Designing a minibinder against the bacterial ribonuclease P protein

The target is the protein component of bacterial ribonuclease P, the enzyme that trims precursor tRNAs.

Target sequence: MPSSASTAGGSRRGRLSRSGDFERVYRHGRSRANRHLVLYVFPRPGEQADGPPRLGLSVPRRVGGAVERNRVKRLLREAFWAASERLRDGQDFVIVARPEAAALAERDGLAGIRGALEQLMVSGVVGESSRAGGESDAA

The site includes a target helix carrying Ser19, Phe22, Glu23, Tyr26 and Arg27, and a strand running through Leu57 and Ser58 toward Val59 and Pro60. Target Arg61, Arg62 and Arg77 add positive charge. The binder has 92 residues.

Starting sequence: EELEISEEVLQSFLDNSPFRHAFVQRFGDLIRLNLFYYPEEDSGSYEAALKAMDEIDPSEIPGVVEAENDEDDDGNLRLMLYFESVEALLAQ

Every structure and outcome here is computed, and nothing has been measured in a laboratory. Each variant is made from the baseline, the best design so far, and compared with it. Edits always refer to the binder.

1. What happens with Y38N and R78K, when binder Tyr38, in a loop, rests against target Ser19, and binder Arg78, on strand 4, lies against target Tyr26? The calculation strongly disfavors the pair and cannot place the binder with confidence. Both replacements are smaller, so lost packing is a plausible cause even though lysine keeps the charge. Neither edit can be blamed separately.

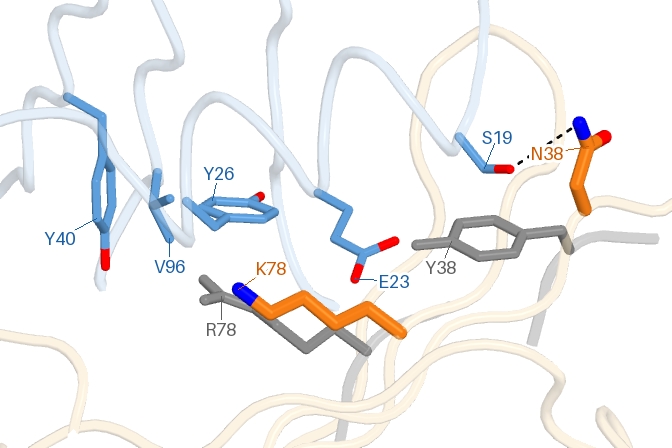
Y38N and R78K near target Ser19 and Tyr26, with old side chains gray, new ones orange and target residues blue. In every panel, a dashed line is a polar contact in that particular model; the discussion ignores those that don't recur across predictions.

2. How does Y38L fare with D70A? Binder Tyr38 touches target Ser19, while binder Asp70, on strand 3, hydrogen-bonds to target Ser58 and fits against Val59 and Pro60. This variant comes out far behind in the prediction, with no reliable binding arrangement. Alanine has no side chain capable of that hydrogen bond and leucine lacks the aromatic ring, so either loss could matter.

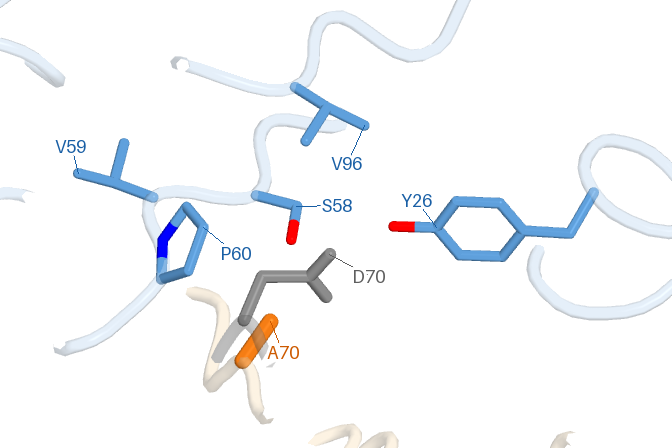
D70A beside target Ser58, Val59 and Pro60.

3. Binder Glu2, in the opening loop, forms a salt bridge with target Arg27, and binder Asp72, on strand 3, sits against target Phe22 and Ser58. What follows from E2Q and D72Y? They are expected to reduce affinity sharply, and the binder's position becomes uncertain. Tyrosine may be too bulky for the aspartate's place, although the charge at position 2 disappears at the same time.

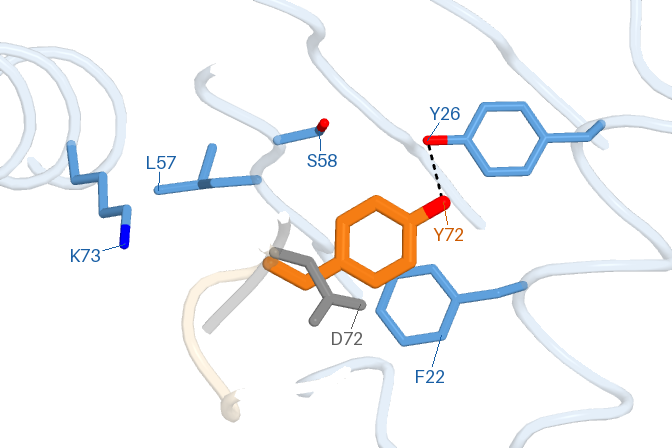
D72Y with target Phe22, Tyr26 and Ser58.

4. What do E1D, N69V and D73N do together? The binder's terminal Glu1 has no steady partner, its Asn69 on strand 3 hydrogen-bonds to the backbone of target Arg61, and its loop residue Asp73 pairs with target Lys73 and Arg77. The modelled interface deteriorates severely, leaving no dependable placement. Removing both a polar side chain and a paired charge could explain this, but their effects cannot be separated.

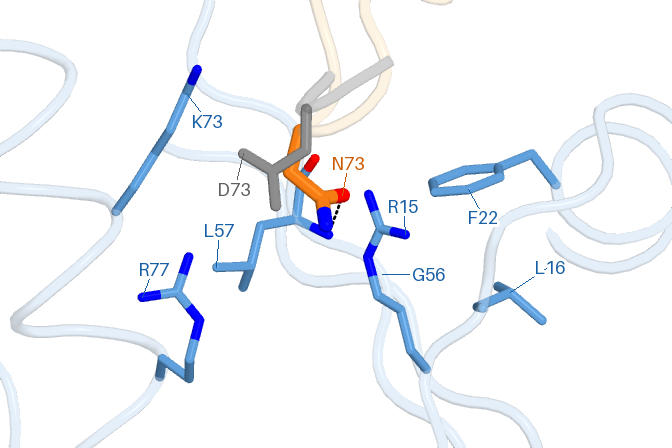
D73N among target Leu57, Lys73 and Arg77.

5. Binder Asp54, on helix 2, makes a salt bridge with target Arg61. What does D54Q do by itself? It is expected to hurt greatly, and no trustworthy complex emerges. Glutamine is polar but neutral and longer, which suggests that a well-placed negative charge helps hold this helix against the arginine.

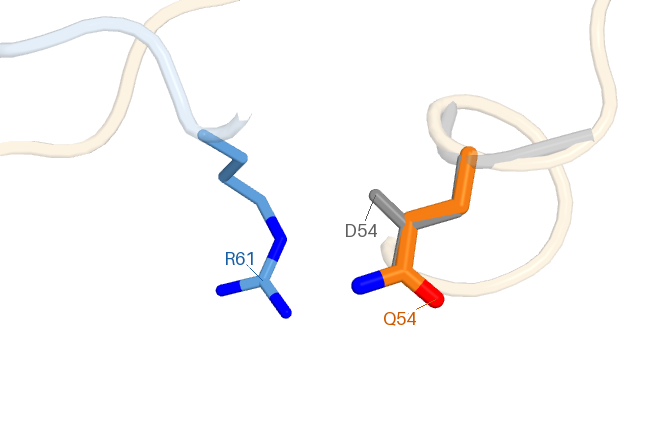
D54Q laid onto the baseline pose beside target Arg61.

6. How does the design respond to E71K? Binder Glu71, on strand 3, uses its backbone to hydrogen-bond with target Ser58 and Val59, and its side chain to pair with target Arg61 and Arg69. The edit is heavily disfavored by the calculation, which finds no convincing way to seat the binder. The likely reason is that a positive lysine facing these arginines turns attraction into repulsion.

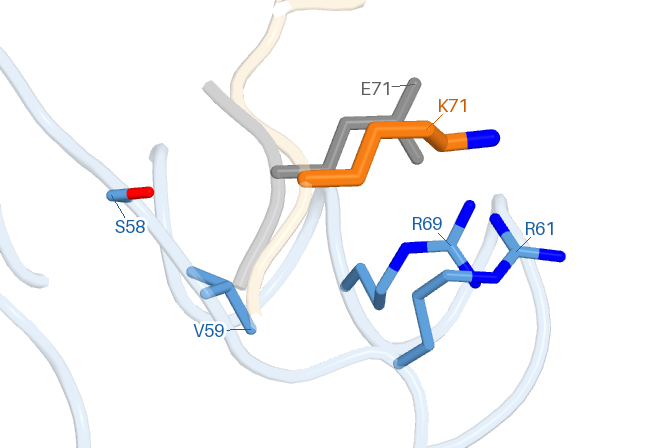
E71K laid onto the baseline pose near target Ser58, Val59, Arg61 and Arg69.

7. What about E41S, D54E and D70L? Binder Glu41, in a loop, hydrogen-bonds to target Ser19, binder Asp54 pairs with target Arg61, and binder Asp70 bonds to target Ser58. The combination comes out behind in the prediction. The new Glu54 keeps the salt bridge, but Ser41 has no steady contact, and Leu70 lies against target Pro60 and Val96 without bonding to Ser58. The missing hydrogen bonds may outweigh the new hydrophobic contact.

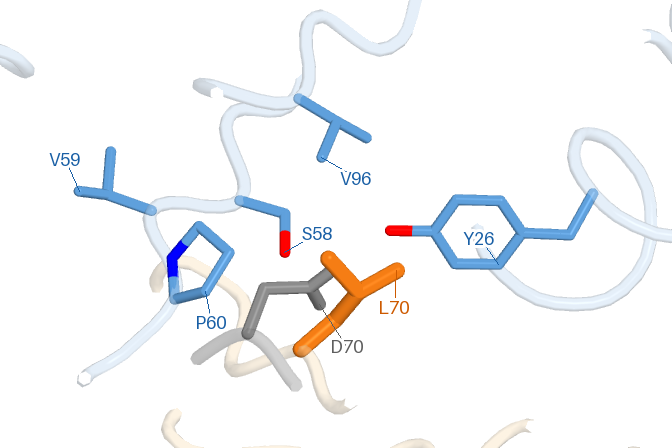
D70L with target Ser58, Pro60 and Val96.

8. Binder loop residues Asn16 and Ser17 have no lasting target contact, while binder Asp74, in another loop, forms a salt bridge with target Arg15. What comes of N16G, S17T and D74L? The modelled interface improves, and all three edits enter the baseline. Leu74 settles against target Ser17, Arg18 and Phe22, and neighboring binder Asp73 gains hydrogen bonds to the backbone of target Leu57. Gly16 and Thr17 still lack steady partners, so hydrophobic packing by leucine is the likeliest explanation, though it is not tested alone.

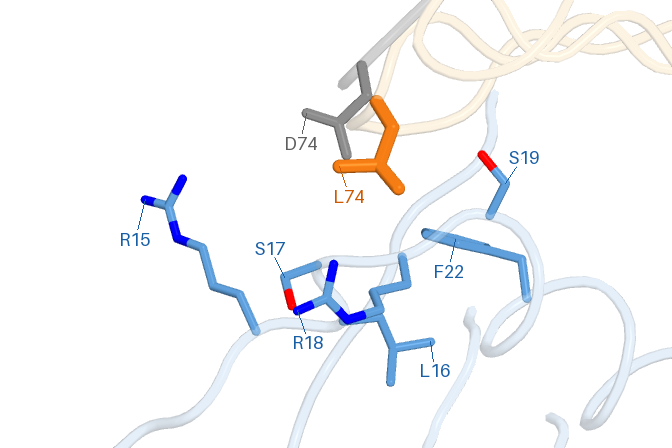
D74L among target Arg15, Ser17, Arg18 and Phe22.

9. What does leucine do in E71L, where the binder's glutamate pairs with target Arg61 and Arg69? This edit is expected to reduce affinity. Leu71 keeps the backbone hydrogen bonds to target Ser58 and Val59, but the salt bridges go, and binder Asp70 loses its hold on target Ser58. Together with the lysine result, this suggests that the negative charge contributes something the backbone cannot supply.

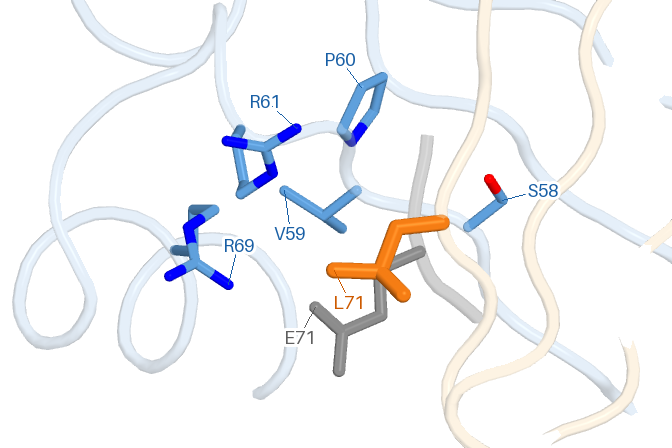
E71L beside target Ser58, Val59, Arg61 and Arg69.

10. Binder Glu1 sits at the tip of the chain with no steady target contact. What is the effect of E1Q? The variant comes out ahead in the prediction and becomes the baseline. Gln1 has no steady partner either, and binder Asn76 stops packing against target Ser19. The contacts do not explain this gain.

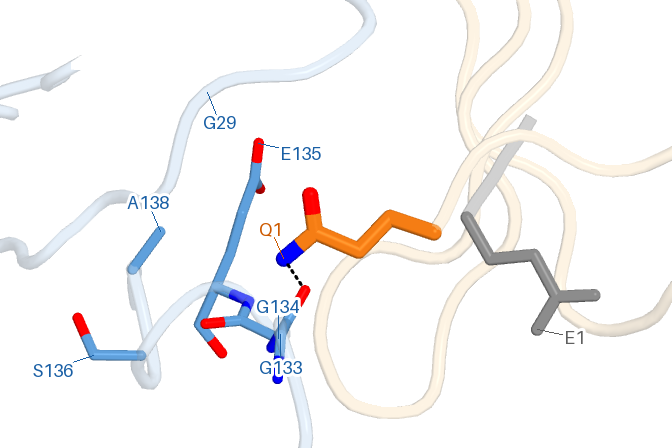
E1Q with target Gly29, Glu135 and Ser136.

11. How do N69G and D70E affect strand 3, where binder Asn69 bonds to the backbone of target Arg61, and binder Asp70 bonds to target Ser58 while lying against it and Val59? The pair is disfavored by the calculation. Gly69 only grazes target Pro60 and Arg61, and Glu70 keeps the hydrogen bond but not the packing. A looser fit along the strand could come from either edit.

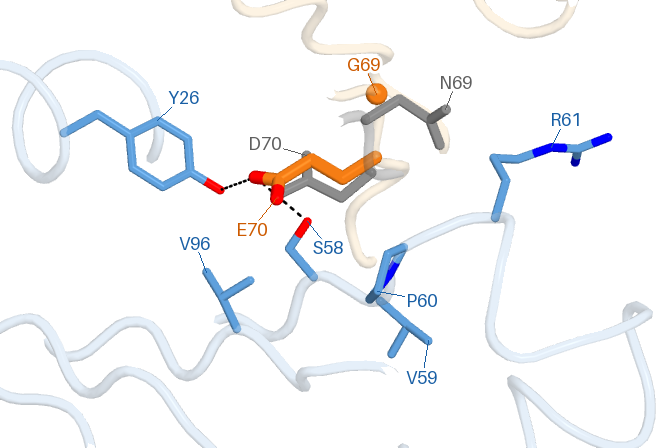
N69G and D70E along target Ser58, Val59, Pro60 and Arg61.

12. And what if D70E is made alone, lengthening the binder acid that meets target Ser58 and Val59? It too is expected to hurt. Glu70 hydrogen-bonds to target Tyr26 as well as Ser58, but no longer rests on Val59. The shorter aspartate seems to fit this spot better, and an added hydrogen bond does not guarantee a better design.

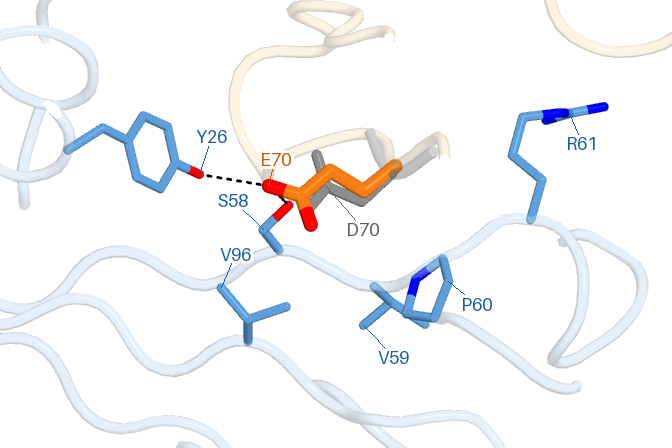
D70E near target Tyr26, Ser58 and Val59.

13. What results from the loop edits Y38Q, D73M and L74A? Binder Tyr38 now contacts target Ser19 and Glu23, binder Asp73 holds target Leu57 and Arg77, and binder Leu74 covers target Ser17, Arg18 and Phe22. The modelled interface deteriorates greatly. Gln38 hardly reaches Ser19, Met73 keeps the backbone pairing with Leu57 but loses the salt bridge, and Ala74 touches target Arg18, Ser19 and Phe22. Binder Asp54 and Asn69 also let go of target Arg61. Lost charge and smaller packing surfaces may both contribute.

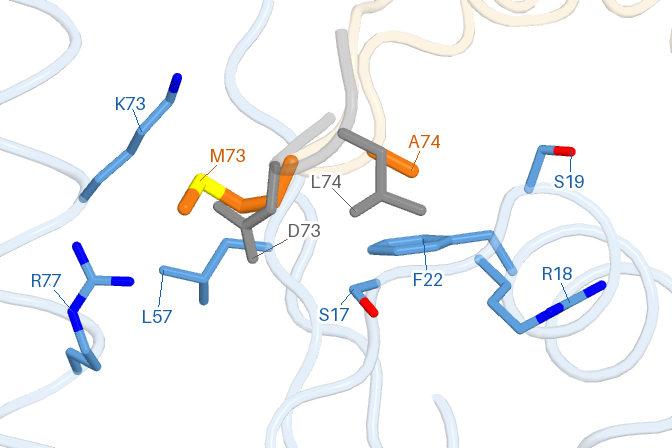
D73M and L74A with target Arg18, Phe22, Leu57 and Arg77.

14. Binder Glu2 pairs with target Arg27, and binder Phe23, on strand 1, lies against target Tyr26 and Arg27. Where do E2S and F23W lead? They are expected to enhance affinity, and both join the baseline. Ser2 only brushes Arg27, while Trp23 spans target Glu23, Tyr26 and Arg27. Binder His21 gains a hydrogen bond to target Glu23, and binder Gln25 one to the backbone of Arg27, although strand 3 loses some of its own. The larger ring plausibly covers the target helix better, but the serine may share the credit.

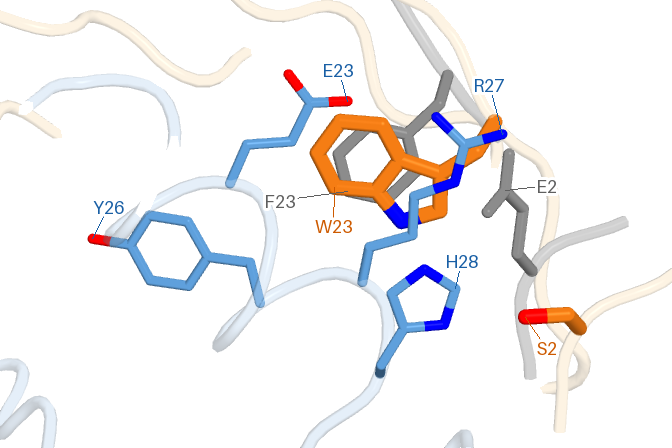
F23W and E2S beside target Glu23, Tyr26 and Arg27.

15. What does E40N change, given that binder Glu40, in a loop, now touches target Ser19 and hydrogen-bonds to its side chain and backbone? The prediction comes out about level, so the baseline keeps Glu40. Asn40 has no steady contact and binder His21 leaves target Glu23, but strand 3 regains bonds to target Ser58, Val59 and Arg61. These gains and losses may roughly cancel.

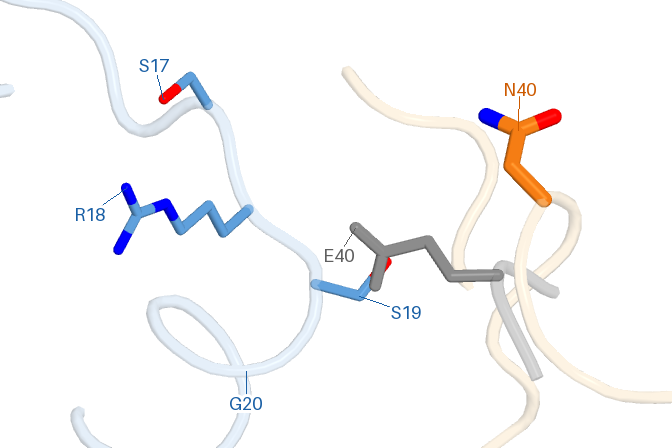
E40N near target Arg18, Ser19 and Gly20.

16. Binder Leu50, on helix 2, leans on target Arg61, and binder Asn69 now makes a backbone hydrogen bond to target Arg62. How do L50V and N69T fare? They fall far behind in the prediction. The binder shifts, with Val50 still against Arg61 but Thr69 scarcely meeting target Pro60 and Arg61. Binder His21 and Gln25 lose bonds to the target helix. Both new side chains branch close to the backbone, which may alter how the binder sits.

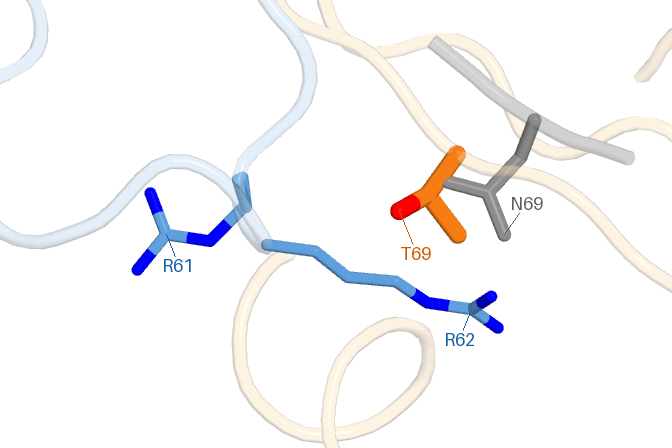
N69T beside target Arg61 and Arg62.

17. What happens with F36T on strand 2, where the binder's phenylalanine presses against target Glu23 and Tyr26? A large drop in affinity is expected. Thr36 makes no lasting contact, and binder His21 and Gln25 lose hydrogen bonds to the target helix, although bonds appear elsewhere. Threonine is probably too small to replace a ring that supports this whole patch.

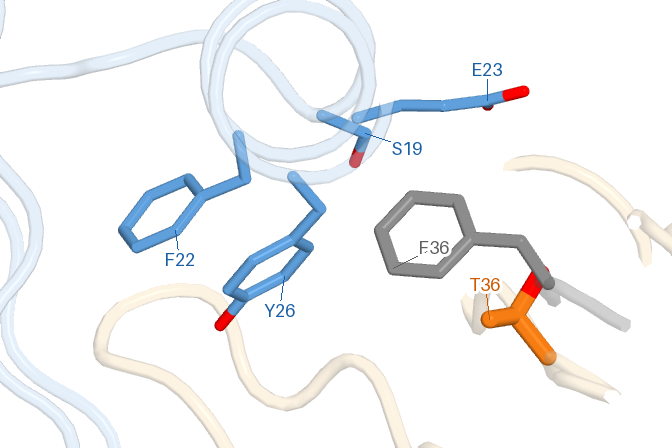
F36T facing target Phe22, Glu23 and Tyr26.

18. Binder Asp72 sits against target Phe22 and Ser58, while binder Arg78 lies on target Tyr26 and hydrogen-bonds to target Tyr40. What do D72L and R78H bring? The calculation strongly disfavors them. Both new residues keep their packing partners, but His78 lacks the bond to Tyr40, and binder His21 parts from target Glu23. Histidine's shorter reach or the loss of an acid near a basic surface could be responsible.

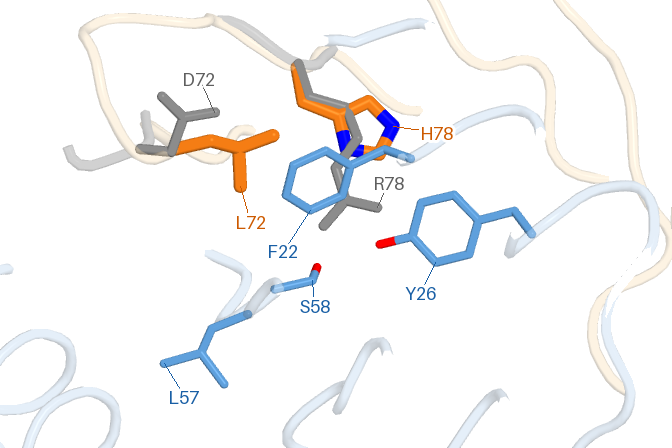
D72L and R78H near target Phe22, Tyr26 and Ser58, with the old binder laid onto the new pose.

19. How do the loop edits E40W and D73M turn out, when binder Glu40 bonds to target Ser19 and binder Asp73 engages target Leu57 and Arg77? They are expected to hurt badly, and the binder cannot be positioned reliably. Tryptophan may crowd its surroundings. Every variant that removes Asp73 also falls far behind, which points to its charge, though other edits always accompany that loss.

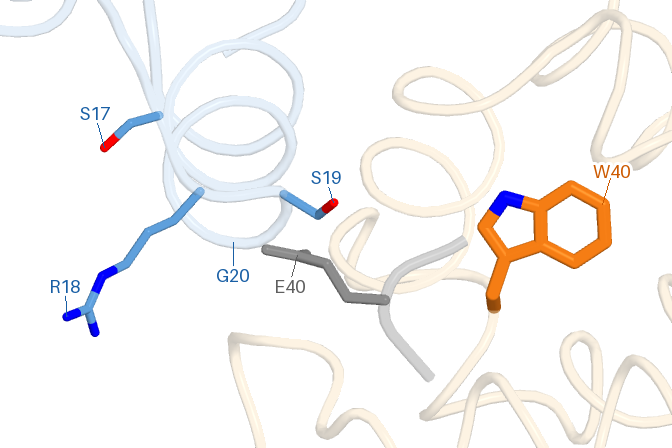
E40W laid onto the baseline pose near target Arg18, Ser19 and Gly20.

The best design overall is variant 14, which carries E1Q, E2S, N16G, S17T, F23W and D74L. It comes out far ahead of the start in the prediction, and its interface is modelled with confidence.

Final sequence: QSLEISEEVLQSFLDGTPFRHAWVQRFGDLIRLNLFYYPEEDSGSYEAALKAMDEIDPSEIPGVVEAENDEDDLGNLRLMLYFESVEALLAQ

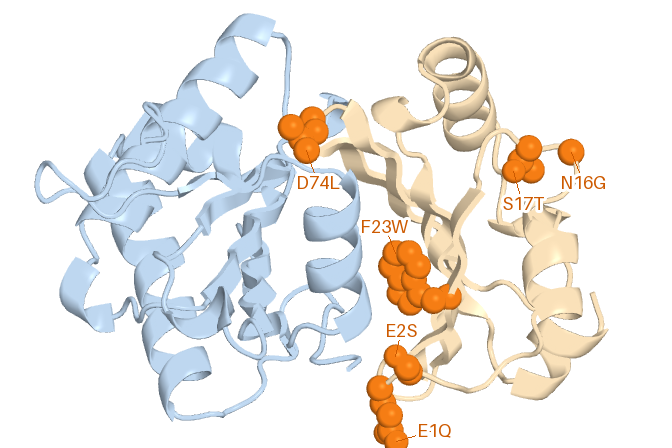
The whole final complex, with the target pale blue, the binder pale orange and side chains that differ from the start as orange spheres.

The predictions favor a binder that covers the target helix with large side chains. Binder Phe36 and Trp23 lie against target Glu23 and Tyr26, with Tyr38 and Arg78 contacting the same helix and Leu74 reaching target Phe22. The evidence is most direct for Phe36, since the others change only in combinations. The contacts from binder Glu2 to target Arg27 and from binder Glu40 to target Ser19 appear dispensable.

Along the target strand and its neighboring arginines, the predictions favor acids of suitable length: binder Asp54 facing target Arg61, a short Asp70 near target Ser58 and Pro60, and Glu71 beside it. Single edits support all three, although the salt bridges of Glu71 are absent from the final model. Combined edits also argue for keeping binder Asn69, Asp72 and Asp73, the last of which links the backbone of target Leu57 with Arg77. The changes to avoid are neutralizing or reversing these acids, lengthening Asp70, and shrinking the aromatic side chains that meet the helix.